Researcher: The surface this nanobody covers is a patch of helices and loops on a PucR C-terminal helix-turn-helix domain-containing protein from an Actinomycetes bacterium. Numbering runs sequentially along each chain, without an antibody scheme.

The target is: MTDRPDELQRFYSETLEPLIAYDEQYETELVQTLETFLDRDGNVAQTAQRLYTHRHTVRYRLERVRELSGLDVGSSDGRERLSLGLKAMRVLGIAAPRGPATEAGAEAGRVPGGPQDRQR

The starting nanobody is: QVQLVESGGGLVQAGGSLRLSCAASGFDLSHYLIYWYRQAPGKEREWVAAIWGNGGLTEYADSVKGRFTISRDNAKNTVYLQMNSLKPEDTAVYYCYVDSRRGYWGQGTQVTVSA

The two are predicted to dock like this:
Amino acid sequence: MTDRPDELQRFYSETLEPLIAYDEQYETELVQTLETFLDRDGNVAQTAQRLYTHRHTVRYRLERVRELSGLDVGSSDGRERLSLGLKAMRVLGIAAPRGPATEAGAEAGRVPGGPQDRQR
Amino acid sequence: QVQLVESGGGLVQAGGSLRLSCAASGFDLSHYLIYWYRQAPGKEREWVAAIWGNGGLTEYADSVKGRFTISRDNAKNTVYLQMNSLKPEDTAVYYCYVDSRRGYWGQGTQVTVSA
């Protein structure tokens, strides 16, 4: 077995760490969006529905994931590596920032009545 | 302190044009997805346009496609909505919205299009 903790840390650092750092610095939800997207088998509309956000927002966040990680969720290799990076993150005990996607109303820092357009 | 200030609204005749601005202070718009929304009297707030990423990707509601253009000027930390061929049904308060974890709305600017 060549799966050592320092190899796992290095893999996390090359894939997910840039996303975590960005989410922390700019109060974004790239990692949560990526996780949800992979859970929904790459379905943008279902991802948007689960996150209570626009599909335009989901696409923008996934484009940012590509820019920061160099990995494309639209490719089989990109999805596999990002999925493995998420697993590495969990094994290492690293928590990603979470948005209020399942919270009632918009009181978690959003103005009430904020738009959620799920029709696409 | 984070602020979003819309400006550029006013009264204009049908067929005319207006350019709305959304200027931010307290944070950098270049890291966010920015929307324009509008709300006519007695109606729900509706999405109008969005600008993605580095300003190259945009989306529009069907009711405004071909007439409205969203753009950004990162040096001025400002997003614009150019509204052409205006119609009375475009009459509304126009809001910008920053799609961050907290979410931020501007105070709105009134656009009134007379027949």
């Amino acid at each position: 077995m060549t799966d050592r903790p320092d190899e796992l840390q290095r893999f996390y650092s090359e894939t997910l760490e840039p996303l975590i750092a960005y989410d922390e610095q700019y109060e974004t939800e790239l990692v949560q969006t990526l996780e949800t997207f992979l859970d929904r088998d790459g379905n943008v509309a279902q991802t948007a529905q689960r996150l209570y956000t626009h599909r335009h927002t989901v696409r923008y966040r996934l484009e940012r994931v590509r820019e920061l990680s160099g990995l494309d969720v639209g490719s089989s290799d990109g999805r596999e590596r990002l999925s493995l990076g998420l697993k590495a993150m969990r094994v290492l005990g690293i928590a990603a920032p979470r948005g209020p996607a399942t919270e009632a109303g918009a009181e978690a820092g959003r103005v009430p009545g904020g738009p959620q357009d799920r029709q696409r | 302190q984070v602020q979003l200030v819309e400006s550029g609204g006013g009264l204009v005749q049908a067929g005319g044009s207006l350019r709305l601005s959304c200027a931010a202070s307290g944070f950098d718009l270049s890291h966010y997805l920015i929307y324009w929304y509008r709300q006519a009297p007695g109606k729900e707030r509706e999405w109008v346009a969005a600008i993605w990423g580095n300003g190259g990707l945009t989306e529009y509601a069907d009711s405004v496609k071909g007439r409205f253009t969203i753009s950004r000027d990162n040096a001025k930390n400002t997003v614009y909505l150019q509204m052409n061929s205006l119609k009375p049904e475009d009459t509304a308060v126009y809001y910008c919205y920053v799609d961050s974890r907290r979410g931020y709305w501007g105070q709105g600017t009134q656009v009134t299009v007379s027949a």

Modeller: Every structure and outcome here is computed, by predicting the complex and assessing its interface, and none is measured. Each trial builds on the best design so far, the baseline.

Researcher: The first trial pairs S30I in CDR1 with W52R in CDR2. What happens?

Modeller: The starting design has no reliable placement on the target, so the old contacts are unknown. The pair comes out level in the prediction, with its placement still uncertain, and neither swap is kept.

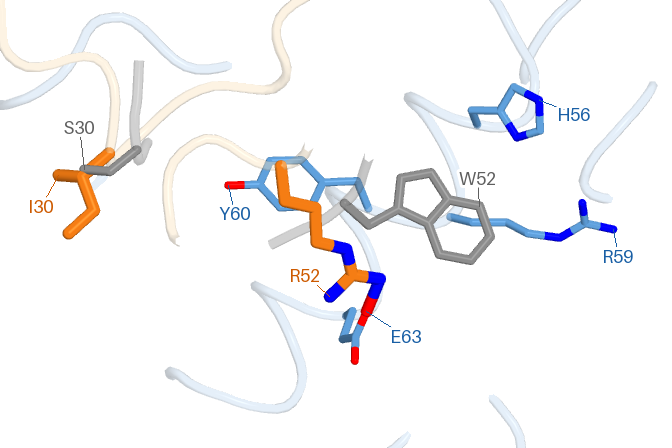
W52R and S30I near target His56, Arg59, Tyr60 and Glu63, with old side chains gray, new ones orange and target residues blue. Dashes in these pictures mark polar contacts in a single prediction; the text goes by what most predictions agree on, which may be fewer bonds.

Researcher: What about L57M in CDR2?

Modeller: Binder Leu57 likewise has no contacts we can trust. The swap comes out ahead in the prediction and becomes the baseline. Met57 only grazes target Glu63, too little to explain the gain.

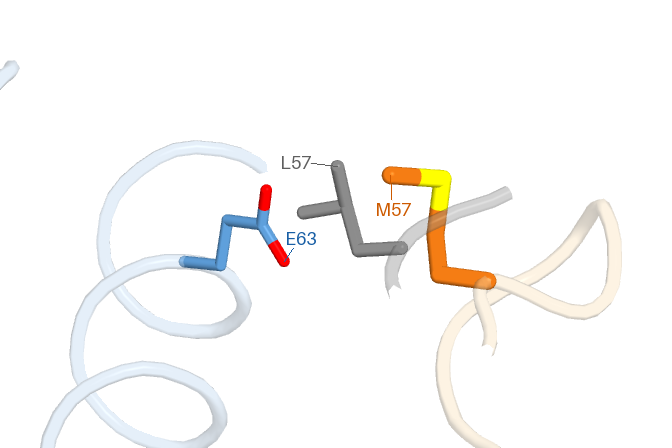
L57M beside target Glu63.

Researcher: And H31Y, T58I, S100R and G103R, across all three CDRs?

Modeller: Binder His31 rests on target Tyr26 and hydrogen-bonds to it, Tyr22 and Tyr60. Binder Ser100 brushes target Glu27, while binder Thr58 and Gly103 make no lasting contact. This set comes out ahead, and all four carry forward.

The nanobody shifts, with its Tyr31 against target Tyr26 and its Arg100 forming a salt bridge to target Glu27, which binder Arg102 gives up. Binder Arg103 hydrogen-bonds to the backbone of target Leu51 and Tyr52; Ile58 finds no partner. The arginines' reach may help, but no swap is isolated.

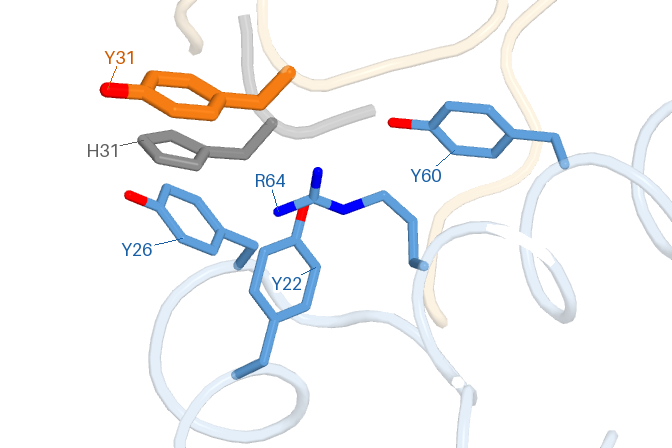
H31Y among target Tyr22, Tyr26, Tyr60 and Arg64.

Researcher: What does Y35W do in CDR1?

Modeller: Binder Tyr35 lies against target His54 and His56 and hydrogen-bonds to the side chain and backbone of Thr57. Tryptophan comes out far behind in the prediction and is dropped. The nanobody loses its reliable placement, perhaps because the larger ring fits poorly and lacks tyrosine's hydroxyl.

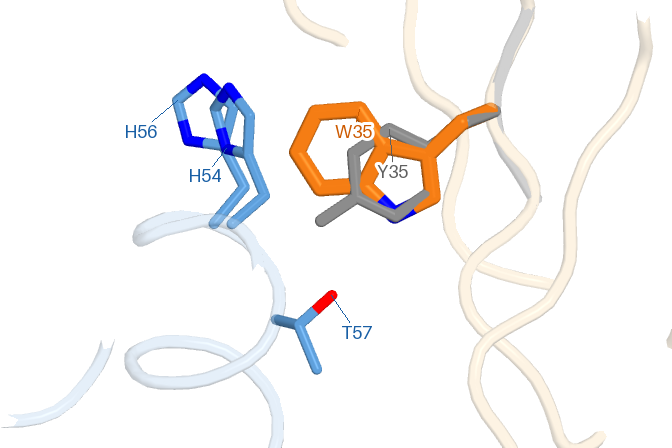
Y35W laid onto the earlier pose, by target His54, His56 and Thr57.

Researcher: How about Y31E, L33F, D99S and R103K?

Modeller: Binder Tyr31 and Arg103 hold the contacts just described, and its Leu33 sits against target His56 and Tyr60. Asp99 in CDR3 hydrogen-bonds to target Thr53 and pairs with Arg61's positive charge. The variant lands far behind, so the baseline stands. No dependable complex emerges; losing the salt bridge is one of several possible causes.

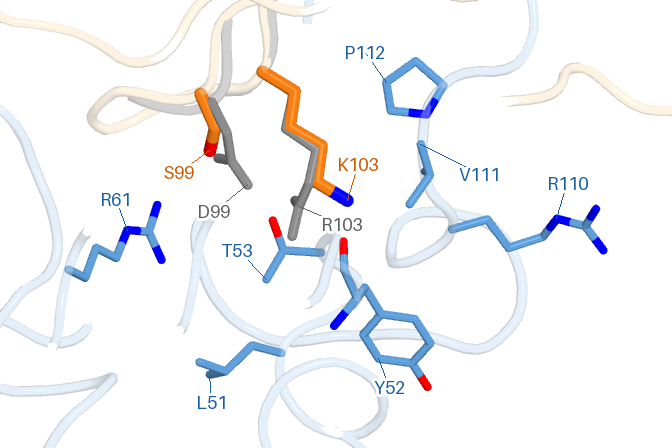
R103K and D99S laid onto the earlier pose, near target Leu51, Tyr52, Thr53 and Arg61.

Researcher: And Y31V, D99G, R100H and R103K?

Modeller: The old residues engage target Tyr26, Arg61, Glu27 and Tyr52, respectively. In the prediction this group comes out far behind, and it is discarded. Its position is unresolved, plausibly because ring packing and charge pairing are disturbed together.

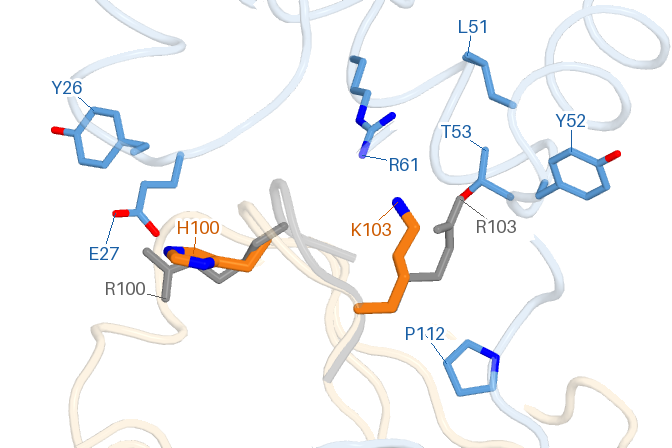
R103K and R100H laid onto the earlier pose, near target Tyr26, Glu27 and Tyr52.

Researcher: What about D99E alone?

Modeller: Binder Asp99 bonds to target Thr53 and meets Arg61 through both charge and its own backbone. Glutamate comes out ahead and joins the baseline. It keeps the Thr53 bond and the salt bridge, though not the backbone bond. Its extra methylene may let the charges meet more comfortably.

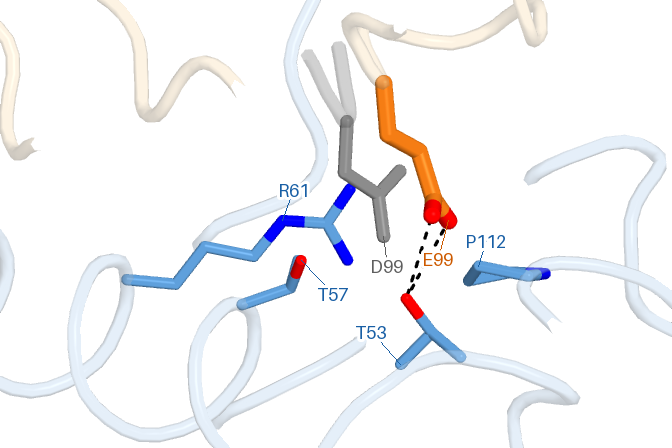
D99E with target Thr53, Thr57 and Arg61.

Researcher: How do S30I, Y31I, E99Y and R100L fare?

Modeller: Binder Ser30 skims target Tyr60, and the other three contact target Tyr26, Arg61 and Glu27. The prediction puts this set far behind, and it is not kept. No placement is trustworthy, possibly because both CDR3 swaps remove charges that complement the target.

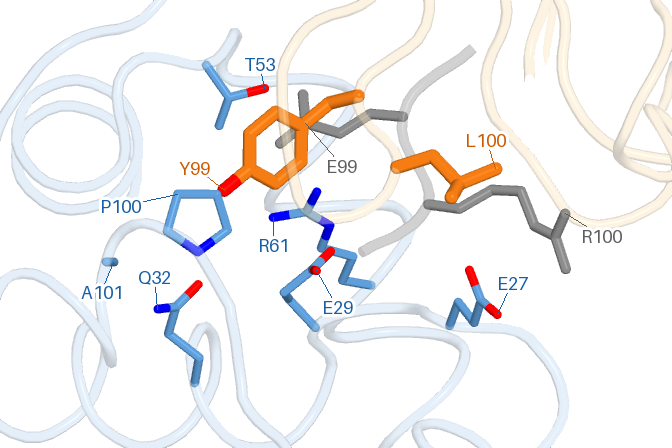
E99Y and R100L near target Glu27, Glu29, Thr53 and Arg61.

Researcher: And Y35R?

Modeller: This replaces the binder tyrosine lying against target His54 and His56 and bonded to Thr57. Arginine comes out far behind and is dropped. The complex becomes uncertain, suggesting that a flexible, charged hydrogen-bond donor cannot replace that ring.

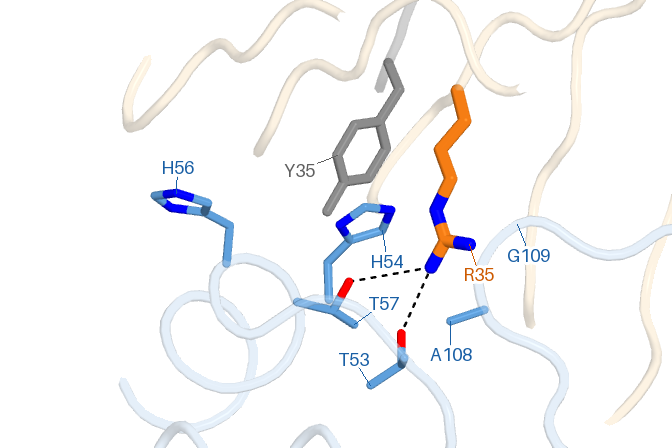
Y35R near target His54, His56 and Thr57.

Researcher: What of Y31R, Y97M, E99Y and R101K?

Modeller: Binder Tyr31 and Glu99 meet target Tyr26 and Arg61, and binder Tyr97 leans on target Pro112. Binder Arg101 hydrogen-bonds to the target backbone at Asp23, Glu27 and Thr28 and forms a salt bridge with Glu29. Together the swaps come out far behind, leaving the baseline unchanged. With no reliable placement and so much altered, the blame cannot be assigned.

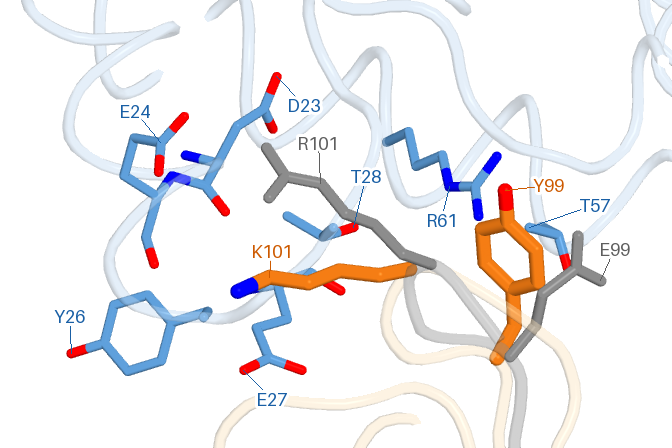
R101K and E99Y laid onto the earlier pose, near target Asp23, Glu27, Thr28 and Arg61.

Researcher: What does G56S do in CDR2?

Modeller: Binder Gly56 has no regular target partner. The prediction comes out level, and glycine stays. Serine finds no partner either, which probably explains the tie.

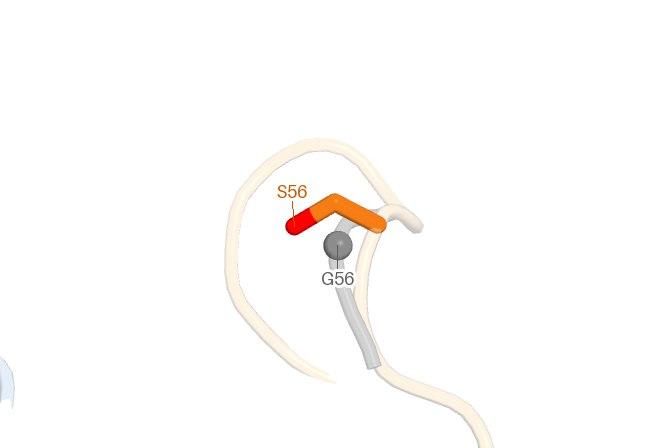
G56S, with no target residue close enough to draw.

Researcher: And L29I with W52A?

Modeller: Binder Leu29 makes no stable contact, while Trp52 lies across target Arg59, Tyr60 and Glu63. The pair comes out ahead in the prediction, and both are kept. Binder Ala52 and Met57 now rest on target Tyr60, and Ile29 stays out of contact, though binder Tyr32 and Leu33 lose some contact. Removing bulk may let CDR2 settle better, but an internal effect of Ile29 is also possible.

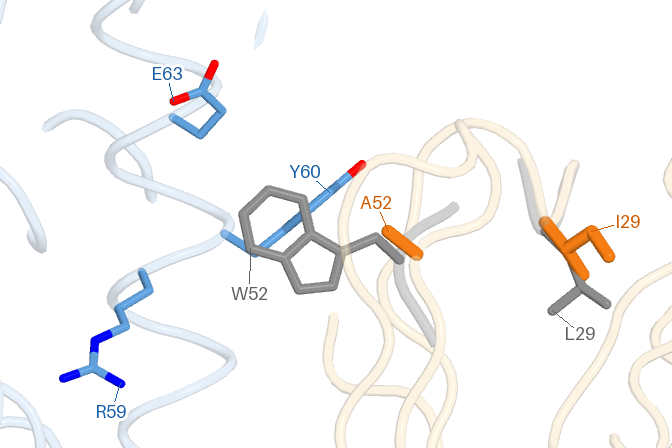
W52A and L29I, with target Arg59, Tyr60 and Glu63.

Researcher: What about S30I by itself?

Modeller: Binder Ser30 just reaches target Tyr60. Isoleucine comes out even with the baseline and is not adopted. It touches Tyr60 just as lightly, so probably buries little, and binder Arg101 loses its bond to target Asp23.

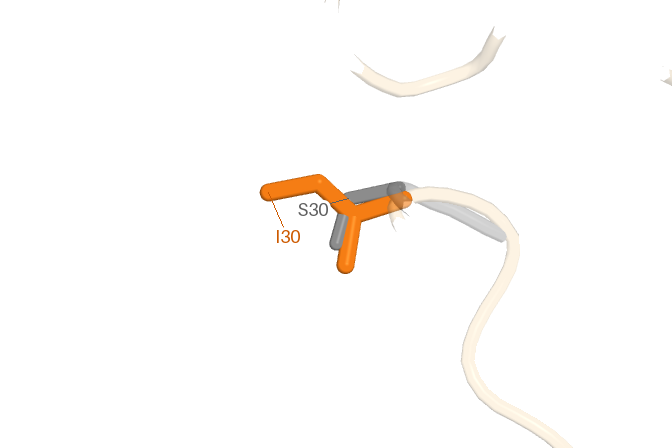
S30I, with no target residue near enough to show.

Researcher: And Y31F with R100T?

Modeller: Binder Tyr31 rests on target Tyr26, and Arg100 now simply lies against target Glu27. The pair comes out level in the prediction, so the baseline holds. Phe31 keeps the packing and the backbone bond to target Tyr60, while Thr100 grazes target Glu27 and Arg61. Both the tyrosine hydroxyl and this arginine's charge look dispensable.

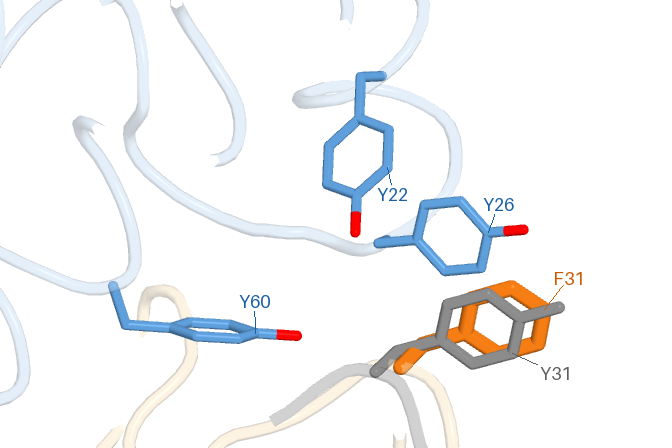
Y31F among target Tyr22, Tyr26 and Tyr60.

Researcher: How about N54D, E99D, R100S and R103G?

Modeller: Binder Asn54 brushes target Tyr60 and Arg64, and binder Glu99 and Arg100 meet target Arg61 and Glu27. Binder Arg103 bonds to target Tyr52's backbone and lies against Ala108 and Val111. The set comes out far behind and is dropped.

In a shifted pose, binder Asp54 pairs with target Arg64 but nears the like-charged Glu67. Asp99 keeps its salt bridge, Ser100 makes only light contact, and Gly103 loses touch. Undoing the earlier CDR3 swaps may be the main cost.

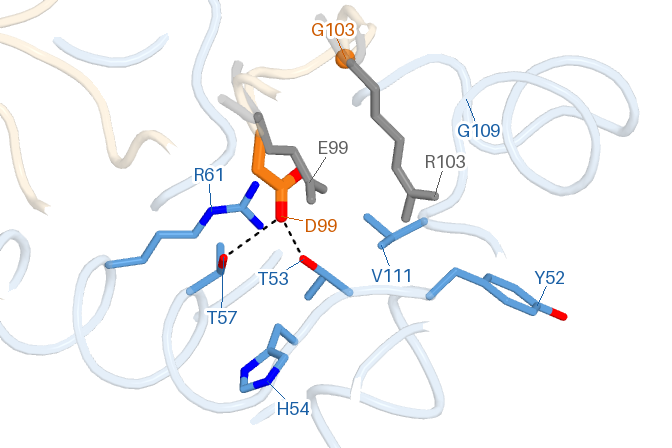
R103G and E99D near target Tyr52, Thr53, Arg61 and Val111.

Researcher: And A52S with E99D, R100S and R103G?

Modeller: Binder Ala52 sits on target Tyr60, and the CDR3 residues start as just described. This variant falls far behind in the prediction and is set aside. Ser52 retains its Tyr60 contact, but the nanobody moves, Asp99 lacks the bond to target Thr53, and Gly103 has no partner. The CDR3 swaps shared with the previous trial are the likely cause, though none is isolated.

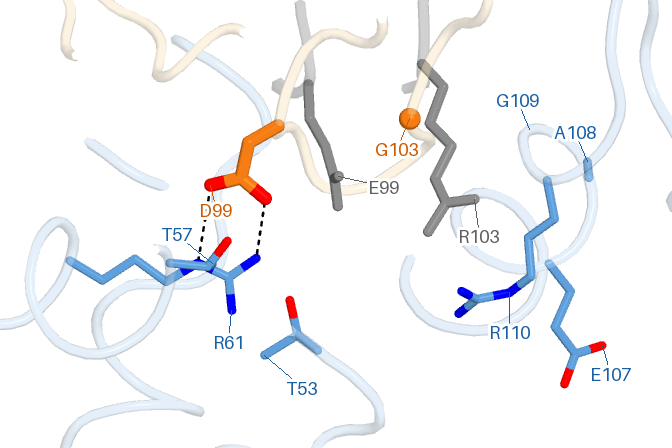
R103G and E99D near target Thr53, Arg61 and Ala108.

Researcher: What happens with A52E and R100P?

Modeller: The old residues lie against target Tyr60 and Glu27, respectively. The pair comes out far behind, and neither is kept. Both contacts survive, and binder Glu52 even adds a salt bridge to target Arg64, so contacts do not explain the loss. Proline may strain CDR3, or glutamate may be costly to bury.

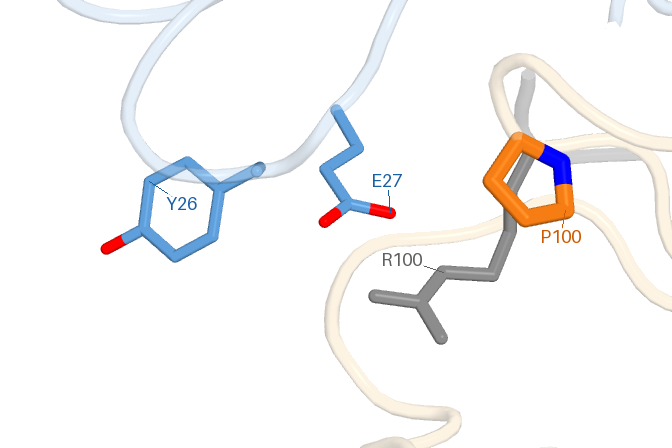
R100P beside target Tyr26 and Glu27.

Researcher: And N54Q?

Modeller: Binder Asn54 lightly touches target Tyr60 and Arg64. Glutamine comes out level, so asparagine stays. Gln54 makes no lasting contact, suggesting that those touches matter little.

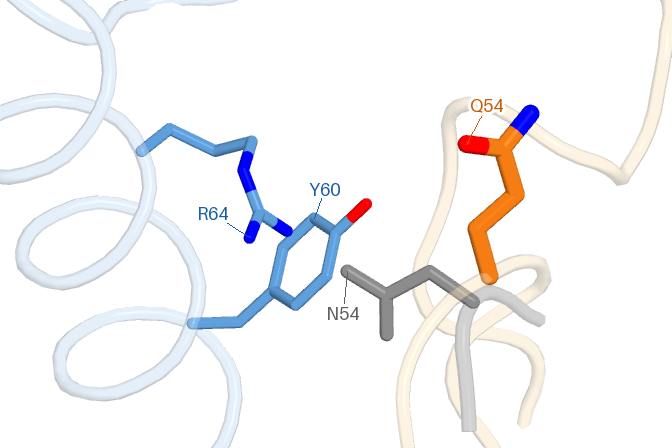
N54Q with target Tyr60 and Arg64.

Researcher: What about Y32V with Y35I?

Modeller: Binder Tyr32 hydrogen-bonds to target Tyr26's backbone, and Tyr35 engages target His54 and Thr57. These swaps come out far behind in the prediction and are dropped. Val32 only skims target Tyr60, while Ile35 still meets His54 but loses the Thr57 bonds. The missing hydrogen bonds probably matter, consistent with the other swaps at binder position 35.

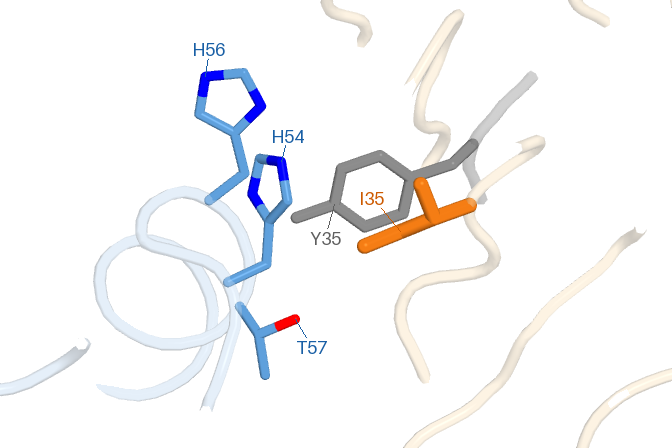
Y35I by target His54, His56 and Thr57.

Researcher: Which design is best overall?

Modeller: The one carrying L29I, H31Y, W52A, L57M, T58I, D99E, S100R and G103R. It comes out far ahead of the start, with a confidently predicted interface.

Its sequence is: QVQLVESGGGLVQAGGSLRLSCAASGFDISYYLIYWYRQAPGKEREWVAAIAGNGGMIEYADSVKGRFTISRDNAKNTVYLQMNSLKPEDTAVYYCYVERRRRYWGQGTQVTVSA

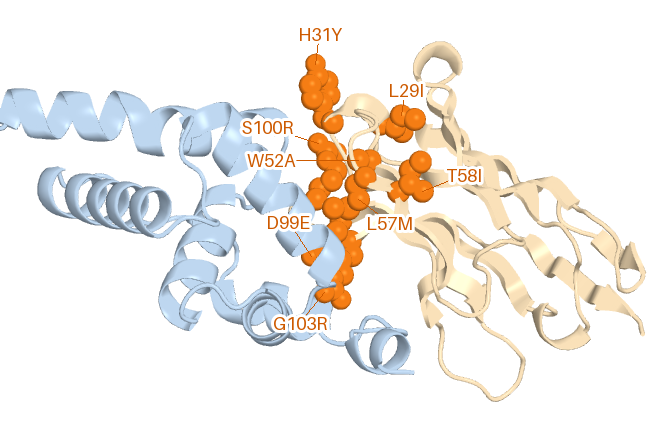
The whole final complex, with the target pale blue, the binder pale orange and side chains that differ from the start as orange spheres.

Researcher: So what does this target want from a binder?

Modeller: In CDR1, the predictions favor tyrosine at 35, with its ring on target His54 and its hydroxyl bonded to Thr57. They also favor an aromatic ring at binder position 31 against target Tyr26, supported by binder Tyr32 and Leu33. In CDR2, small Ala52 and flexible Met57 suit target Tyr60. Framework residues Tyr37, Trp47 and Trp105 add packing.

In CDR3, they favor an acid at 99, preferably glutamate, facing target Arg61. Binder Arg101 lines the target's acidic loop from Glu27 to Glu29, and binder Arg103 reaches target Tyr52's backbone, though the evidence for both comes from grouped swaps.

Binder positions 30, 54 and 56 tolerate the single swaps tried, without gain. The predictions argue against replacing binder Tyr35, stripping several CDR3 contacts at once, or combining Glu52 with Pro100, even though that pair adds a salt bridge.